A binder for the cold shock-like protein CspA of Alphaproteobacteria faces a mixed chemical surface: strands and loops on which aromatic rings lie among charged side chains. Covering rings releases water favorably, but burying a polar group without a partner is costly. The binder considered here is a helical miniprotein of 86 residues. None of its variants has been made or assayed; all structures and binding effects are computed.

Target sequence: MEEQFESTGESPETTVEIHGVVKWFDSVKGYGFLVPDNGAADVLVHSSCLRQFGRDTLEEGATITCEAVQRPKGMQASKILEIDDSTAVQTAPIRPADKNPETAVVPVGDFEVAVVKWFNRARGYGFVTRGDGTPDIFVHMETLRRFGVRELVPGQEVSVRFGEGPKGLMVAEISASDAADEAPEGAH

Starting binder: SEERRREAKELLERRADELGIEVFNLAPMIFSYHEYKEYVENGEASKFVLRELKKLEKKMKRLGLIEFYEEYEDLYEDLMYEFASQ

Each variant is built on, and compared with, the working design, the best so far. Replacements are always in the binder and are carried forward only where stated.

## Variant 1: Ser32Pro and Tyr36Arg

Ser32Pro with Tyr36Arg counts as a heavy loser in predicted binding. In the binder's second helix, Ser32 hydrogen-bonds to target Trp118, while Tyr36 lies against Trp118 and Lys117 and bonds to the latter's backbone. The variant has no reliable placement. Proline may distort the helix, and arginine may be repelled by Lys117.

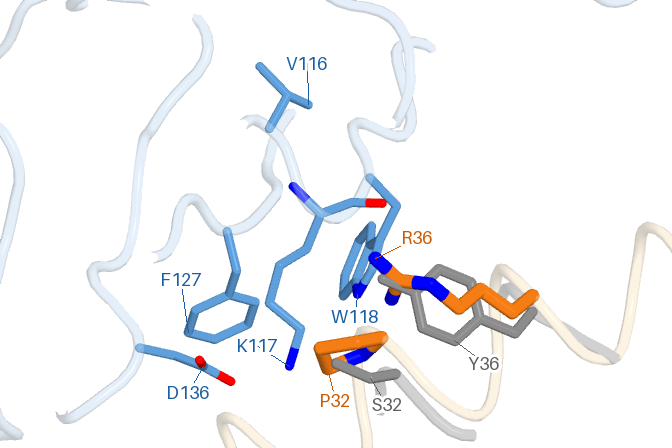
Ser32Pro and Tyr36Arg laid onto the earlier pose near target Lys117 and Trp118, with old side chains gray, new ones orange and target residues blue. In every panel, a dashed line is a polar contact in that particular model; the text follows the consensus of the predictions, so the two can differ.

## Variant 2: Tyr39Phe

Tyr39Phe raises predicted affinity. Either ring rests on target Pro154, so the hydroxyl seems dispensable. Binder Pro28 now reaches target Asp136, and binder Ser32 gains a hydrogen bond to target Lys117, which binder Phe48 releases. The benefit may come from these adjustments. Phe39 enters the working design.

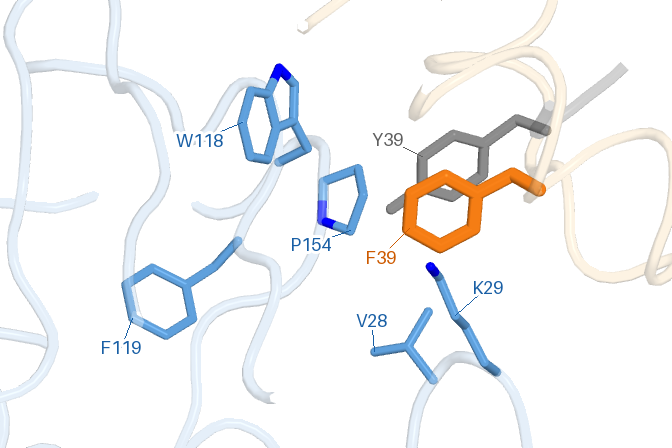
Tyr39Phe near target Pro154, Trp118 and Phe119.

## Variant 3: Phe24Asp and Phe83Trp

Following Phe24Asp and Phe83Trp, computed affinity is roughly maintained. Both new side chains still meet target Lys167, although position 24 loses target Gly168, and position 83 loses target Phe138 and a backbone hydrogen bond to Lys167. Aspartate's attraction to lysine may offset the losses.

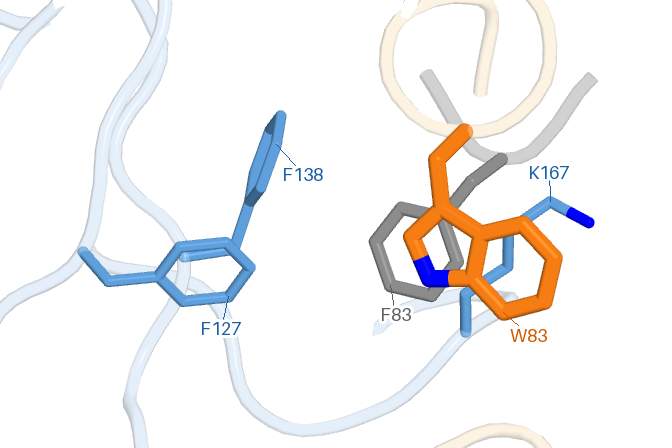
Phe83Trp near target Phe127, Phe138 and Lys167.

## Variant 4: Ser32Gly and Asn42Leu

Carrying Ser32Gly and Asn42Leu, the binder is severely impaired in predicted binding, and its position becomes uncertain. Glycine removes the hydroxyl serving target Lys117 and Trp118 and may loosen the helix. Binder Asn42 has no persistent target contact, making position 32 the likelier cause.

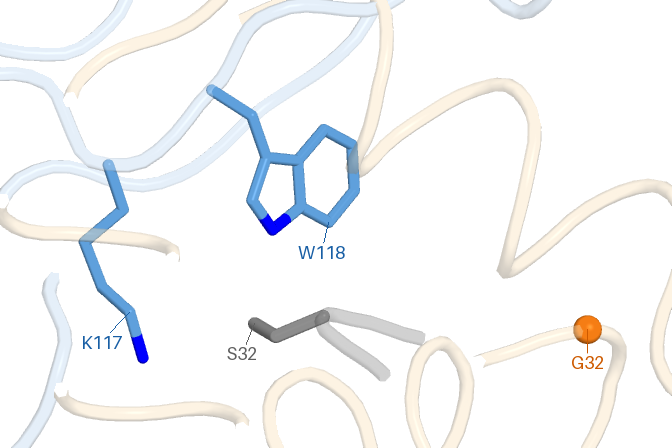
Ser32Gly laid onto the earlier pose beside target Lys117 and Trp118.

## Variant 5: Ser32Trp and Tyr81Gln

Introduced together, Ser32Trp and Tyr81Gln greatly compromise modelled affinity, and no dependable complex emerges. An indole probably cannot fit where serine bonds to target Lys117 and Trp118. Binder Tyr81 has no lasting hold on the target, but its loss could affect the fold.

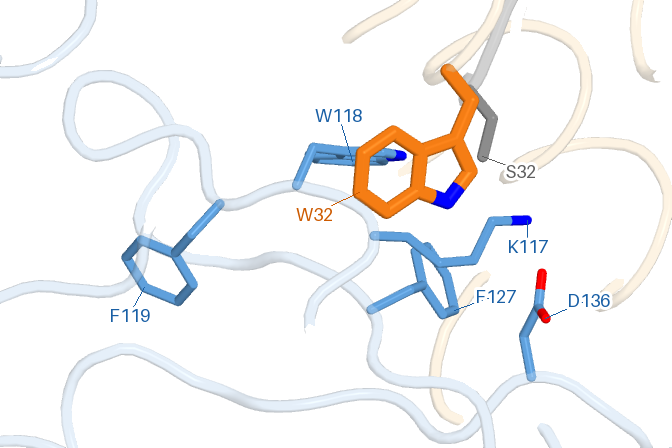
Ser32Trp laid onto the earlier pose near target Lys117, Trp118 and Phe127.

## Variant 6: Glu35Ile and Phe39Tyr

For Glu35Ile with Phe39Tyr, the prediction is a large impairment, with no convincing binding geometry. Binder Glu35 lies against target Trp118 and Asn120 and hydrogen-bonds to the latter, which isoleucine's side chain cannot do. Since the starting binder accommodates Tyr39, suspicion falls on Ile35.

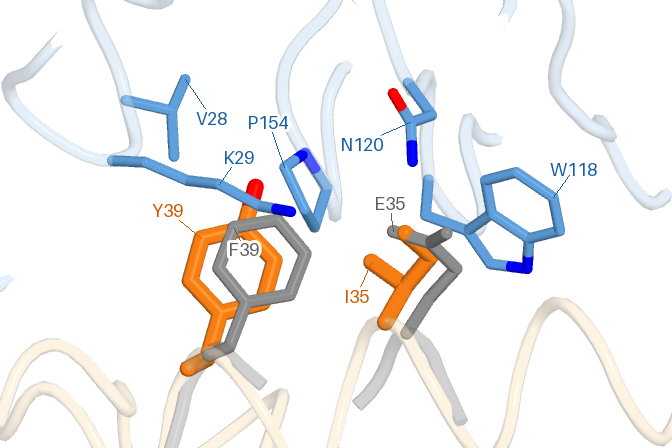
Glu35Ile and Phe39Tyr laid onto the earlier pose near target Trp118, Asn120 and Pro154.

## Variant 7: Ser32Leu and Phe48Leu

Ser32Leu with Phe48Leu is a decisive loser in computed binding, leaving the orientation unresolved. Leucine cannot supply serine's hydrogen bonds to target Lys117 and Trp118. Nor does it reproduce the flat ring that Phe48, in the binder's third helix, lays over target Val115, Pro154 and Gly155. Either loss could be responsible.

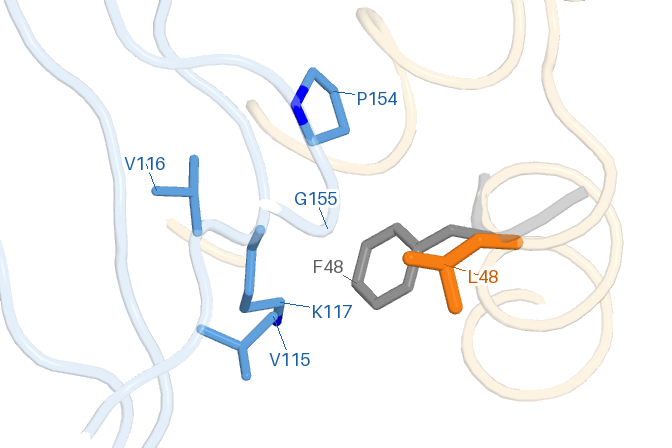
Phe48Leu laid onto the earlier pose near target Val115, Pro154 and Gly155.

## Variant 8: Glu82Lys

Glu82Lys leaves predicted affinity about the same. Glu82, in the binder's fourth helix, hydrogen-bonds to target Lys167 through its backbone. The pose shifts and Lys82 keeps no regular contact, suggesting that neither that bond nor the negative charge is essential.

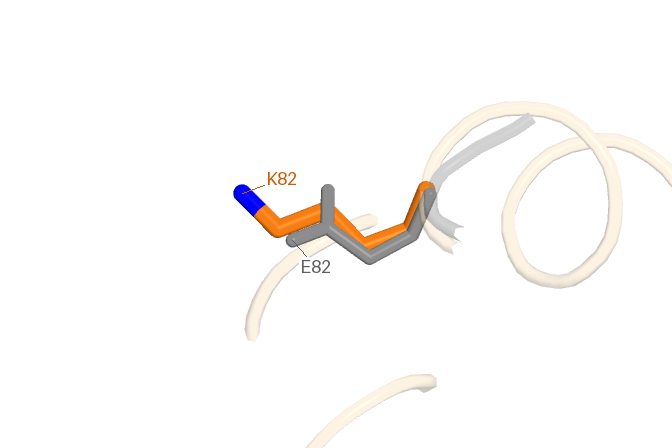
Glu82Lys with the old binder laid onto the new pose, where no target residue is close enough to draw.

## Variant 9: Phe48Arg

Following Phe48Arg, computed affinity decreases sharply, and the binder cannot be placed with confidence. This single replacement isolates position 48. Target Val115, Pro154 and Gly155 form a largely nonpolar patch that suits a ring and presumably offers little compensation for desolvating a charge.

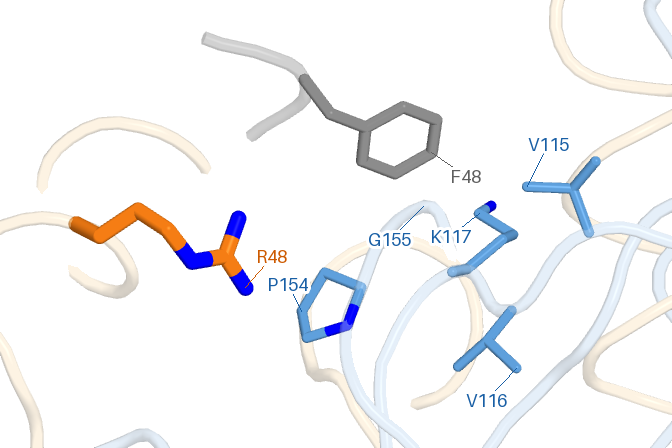
Phe48Arg laid onto the earlier pose near target Val115, Lys117 and Pro154.

## Variant 10: Tyr36Gln and Glu77Asp

With Tyr36Gln and Glu77Asp, the binder is greatly impaired in predicted binding. Asp77 preserves the salt bridge to target Arg123, though with less packing. Gln36 still touches target Trp118 but loses both the packing and the backbone bond at Lys117. Binder Ser32 also releases Lys117, and binder Pro28 leaves target Asp136. The missing tyrosine seems the larger problem.

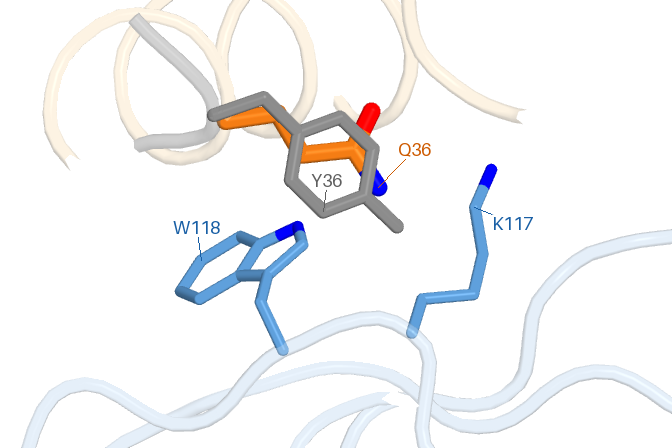
Tyr36Gln beside target Lys117 and Trp118.

## Variant 11: Gln86His

Introduced at the binder's C-terminus, Gln86His approximately conserves modelled affinity. Glutamine rests on target Lys167, whereas histidine only grazes Pro166 and Lys167 in a shifted pose. This terminal contact appears to contribute little.

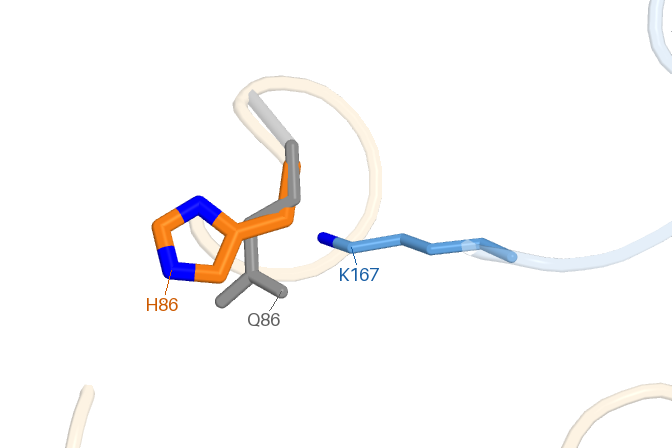
Gln86His near target Lys167, with the old binder laid onto the new pose.

## Variant 12: Pro28Asn and Phe83Leu

Pro28Asn with Phe83Leu brings a major predicted impairment. Asn28 retains contact with target Phe127 and hydrogen-bonds to Asp136, but Leu83 abandons target Phe138 and Lys167. The pose moves, and binder Lys55 loses its salt bridge to target Asp132. One new hydrogen bond apparently cannot repay these losses, though the blame cannot be divided.

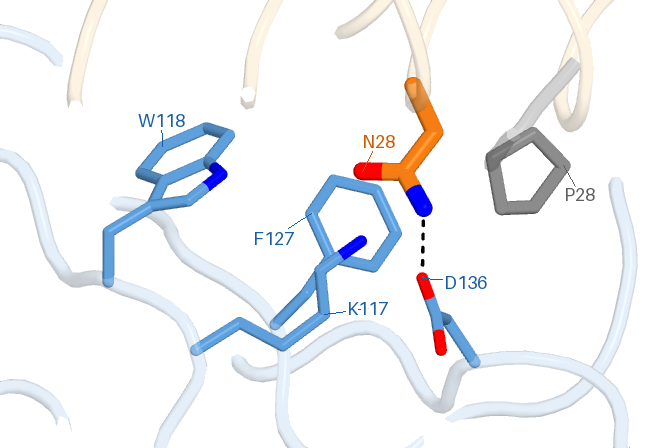
Pro28Asn near target Phe127 and Asp136.

## Variant 13: Glu35Tyr and Phe48Trp

Glu35Tyr with Phe48Trp loses badly in computed binding and yields no trustworthy pose. Tyrosine displaces the carboxylate that bonds to target Asn120, while tryptophan enlarges the ring over target Val115, Pro154 and Gly155. Crowding is plausible at either position.

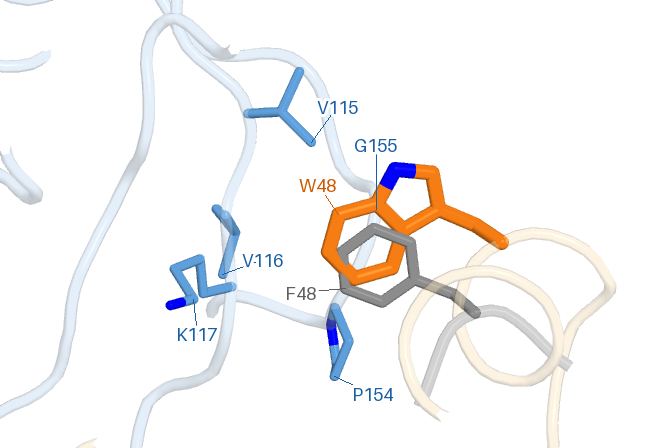
Phe48Trp near target Val115, Pro154 and Gly155.

## Variant 14: Glu2Lys and Ser85Ala

Glu2Lys and Ser85Ala together raise predicted affinity. Position 2 has no sustained target contact before or after. Ser85 only brushes target Lys167, whereas Ala85 sits against target Phe138 and Met170, and binder Tyr81 gains a backbone bond to Lys167. Some packing by binder Phe24 and Phe83 is lost. A helix-favoring methyl plausibly suits these nonpolar neighbors, though its effect is not isolated. Both replacements join the working design.

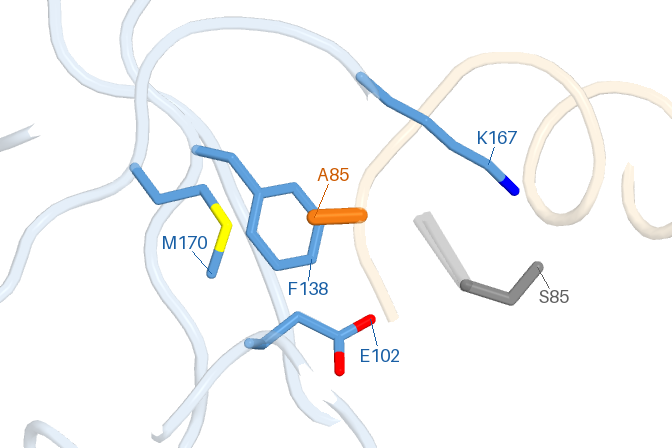
Ser85Ala near target Phe138, Lys167 and Met170, with the old binder laid onto the new pose.

## Variant 15: Glu82Pro and Gln86Phe

Following Glu82Pro and Gln86Phe, modelled affinity decreases. Phe86 settles on target His140, which glutamine only skims, but Pro82 loses the backbone bond to target Lys167. As the pose shifts, binder Tyr81, Ala84 and Ala85 give up contacts with target Lys167, Phe138 and Met170, respectively. Since lysine is tolerated at 82, proline may be disturbing the helix itself.

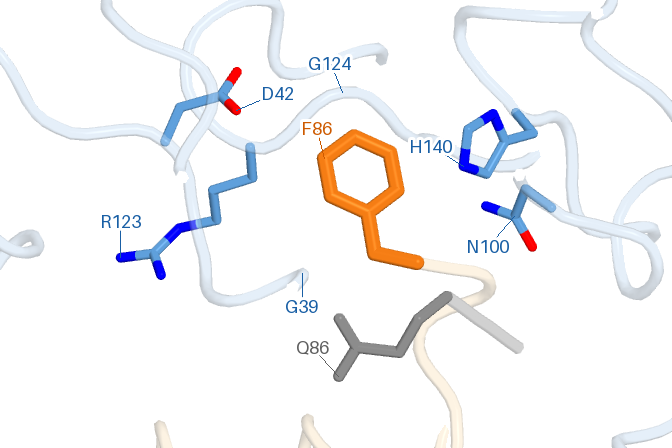
Gln86Phe near target Arg123 and His140, with the old binder laid onto the new pose.

## Variant 16: Asn25Met and Glu35Asp

Carrying Asn25Met and Glu35Asp, the binder fares far worse in predicted binding and finds no secure placement. Binder Asn25 scarcely reaches target Pro135, whereas Glu35 engages target Trp118 and Asn120 and by now forms a salt bridge with Arg123. Aspartate keeps the charge but may be too short, although methionine could also contribute.

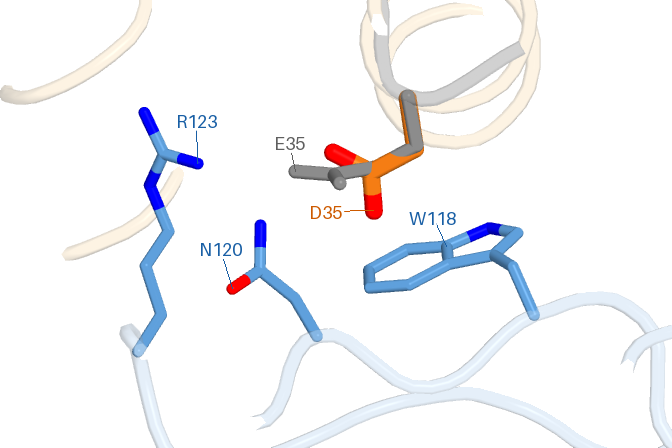
Glu35Asp laid onto the earlier pose near target Trp118, Asn120 and Arg123.

## Variant 17: Phe39Tyr and Tyr76Phe

Introduced together, Phe39Tyr and Tyr76Phe improve computed affinity. Tyr39 keeps target Pro154 and adds Val28, while position 76 lets go of target Arg123. In the shifted pose, binder Phe31 moves from target Phe127 to Tyr125, binder Met80 moves from Tyr125 to Arg123, and binder Phe24 regains target Gly168. Because phenylalanine was earlier preferred at 39, the gain may reflect Phe76 or the overall repacking; the contacts do not settle this. Both replacements are retained.

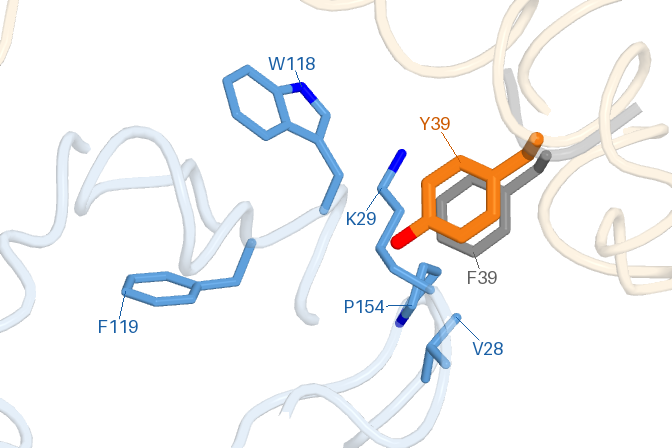
Phe39Tyr near target Val28, Lys29 and Pro154, with the old binder laid onto the new pose.

## Variant 18: Phe83Arg and Ala84Leu

For Phe83Arg with Ala84Leu, the prediction is a severe impairment. Binder Phe83 lies against target Tyr125, Phe138 and Lys167, and Ala84 against Tyr125; their backbones bond to target Lys167 and His140, respectively. The replacements make only glancing contacts in a displaced pose. Charge at 83 and bulk at 84 may each prevent close approach.

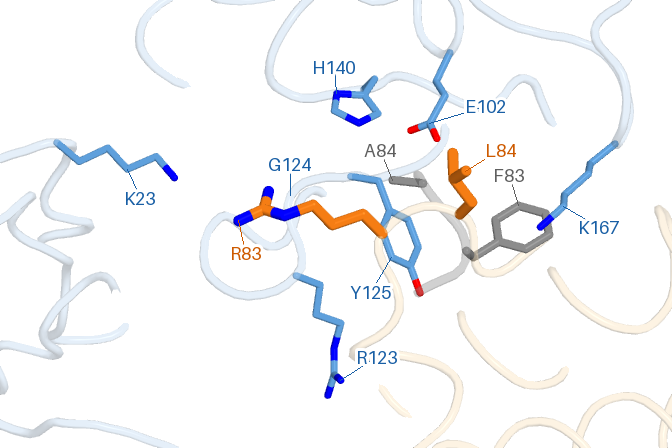
Phe83Arg and Ala84Leu near target Arg123, Tyr125, His140 and Lys167.

## The resulting design

The best design is Variant 17, which differs from the start by Glu2Lys, Tyr76Phe and Ser85Ala, position 39 having returned to tyrosine. Its predicted binding is far better than the starting binder's, and its interface is modelled with confidence.

Final binder: SKERRREAKELLERRADELGIEVFNLAPMIFSYHEYKEYVENGEASKFVLRELKKLEKKMKRLGLIEFYEEYEDLFEDLMYEFAAQ

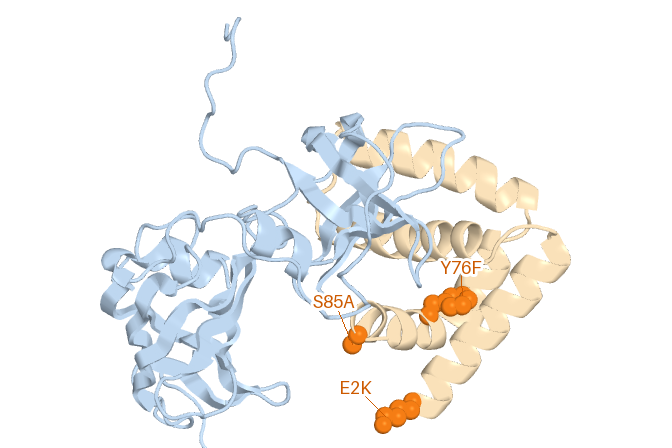
The final complex, with the target pale blue, the binder pale orange and side chains that differ from the start as orange spheres.

## What the target asks of a binder

The predictions favor a precise fit of the binder's second helix around target Trp118: a small hydroxyl at 32, a full-length glutamate at 35 reaching target Asn120 and Arg123, and tyrosine at 36 bonding to the backbone of target Lys117. These preferences are inferred from paired replacements. The nonpolar patch around target Pro154 favors phenylalanine at binder position 48 and accepts phenylalanine or tyrosine at 39.

In the fourth helix, the predictions favor an aromatic residue at 83 and small residues at 84 and 85, near target Tyr125 and Phe138. Binder positions 82 and 86 tolerate some polar replacements. The changes to avoid are arginine at 48 and, less certainly, new prolines in the contacting helices, bulk or glycine at 32, and any replacement that strips the hydrogen bonds from 35 or 36.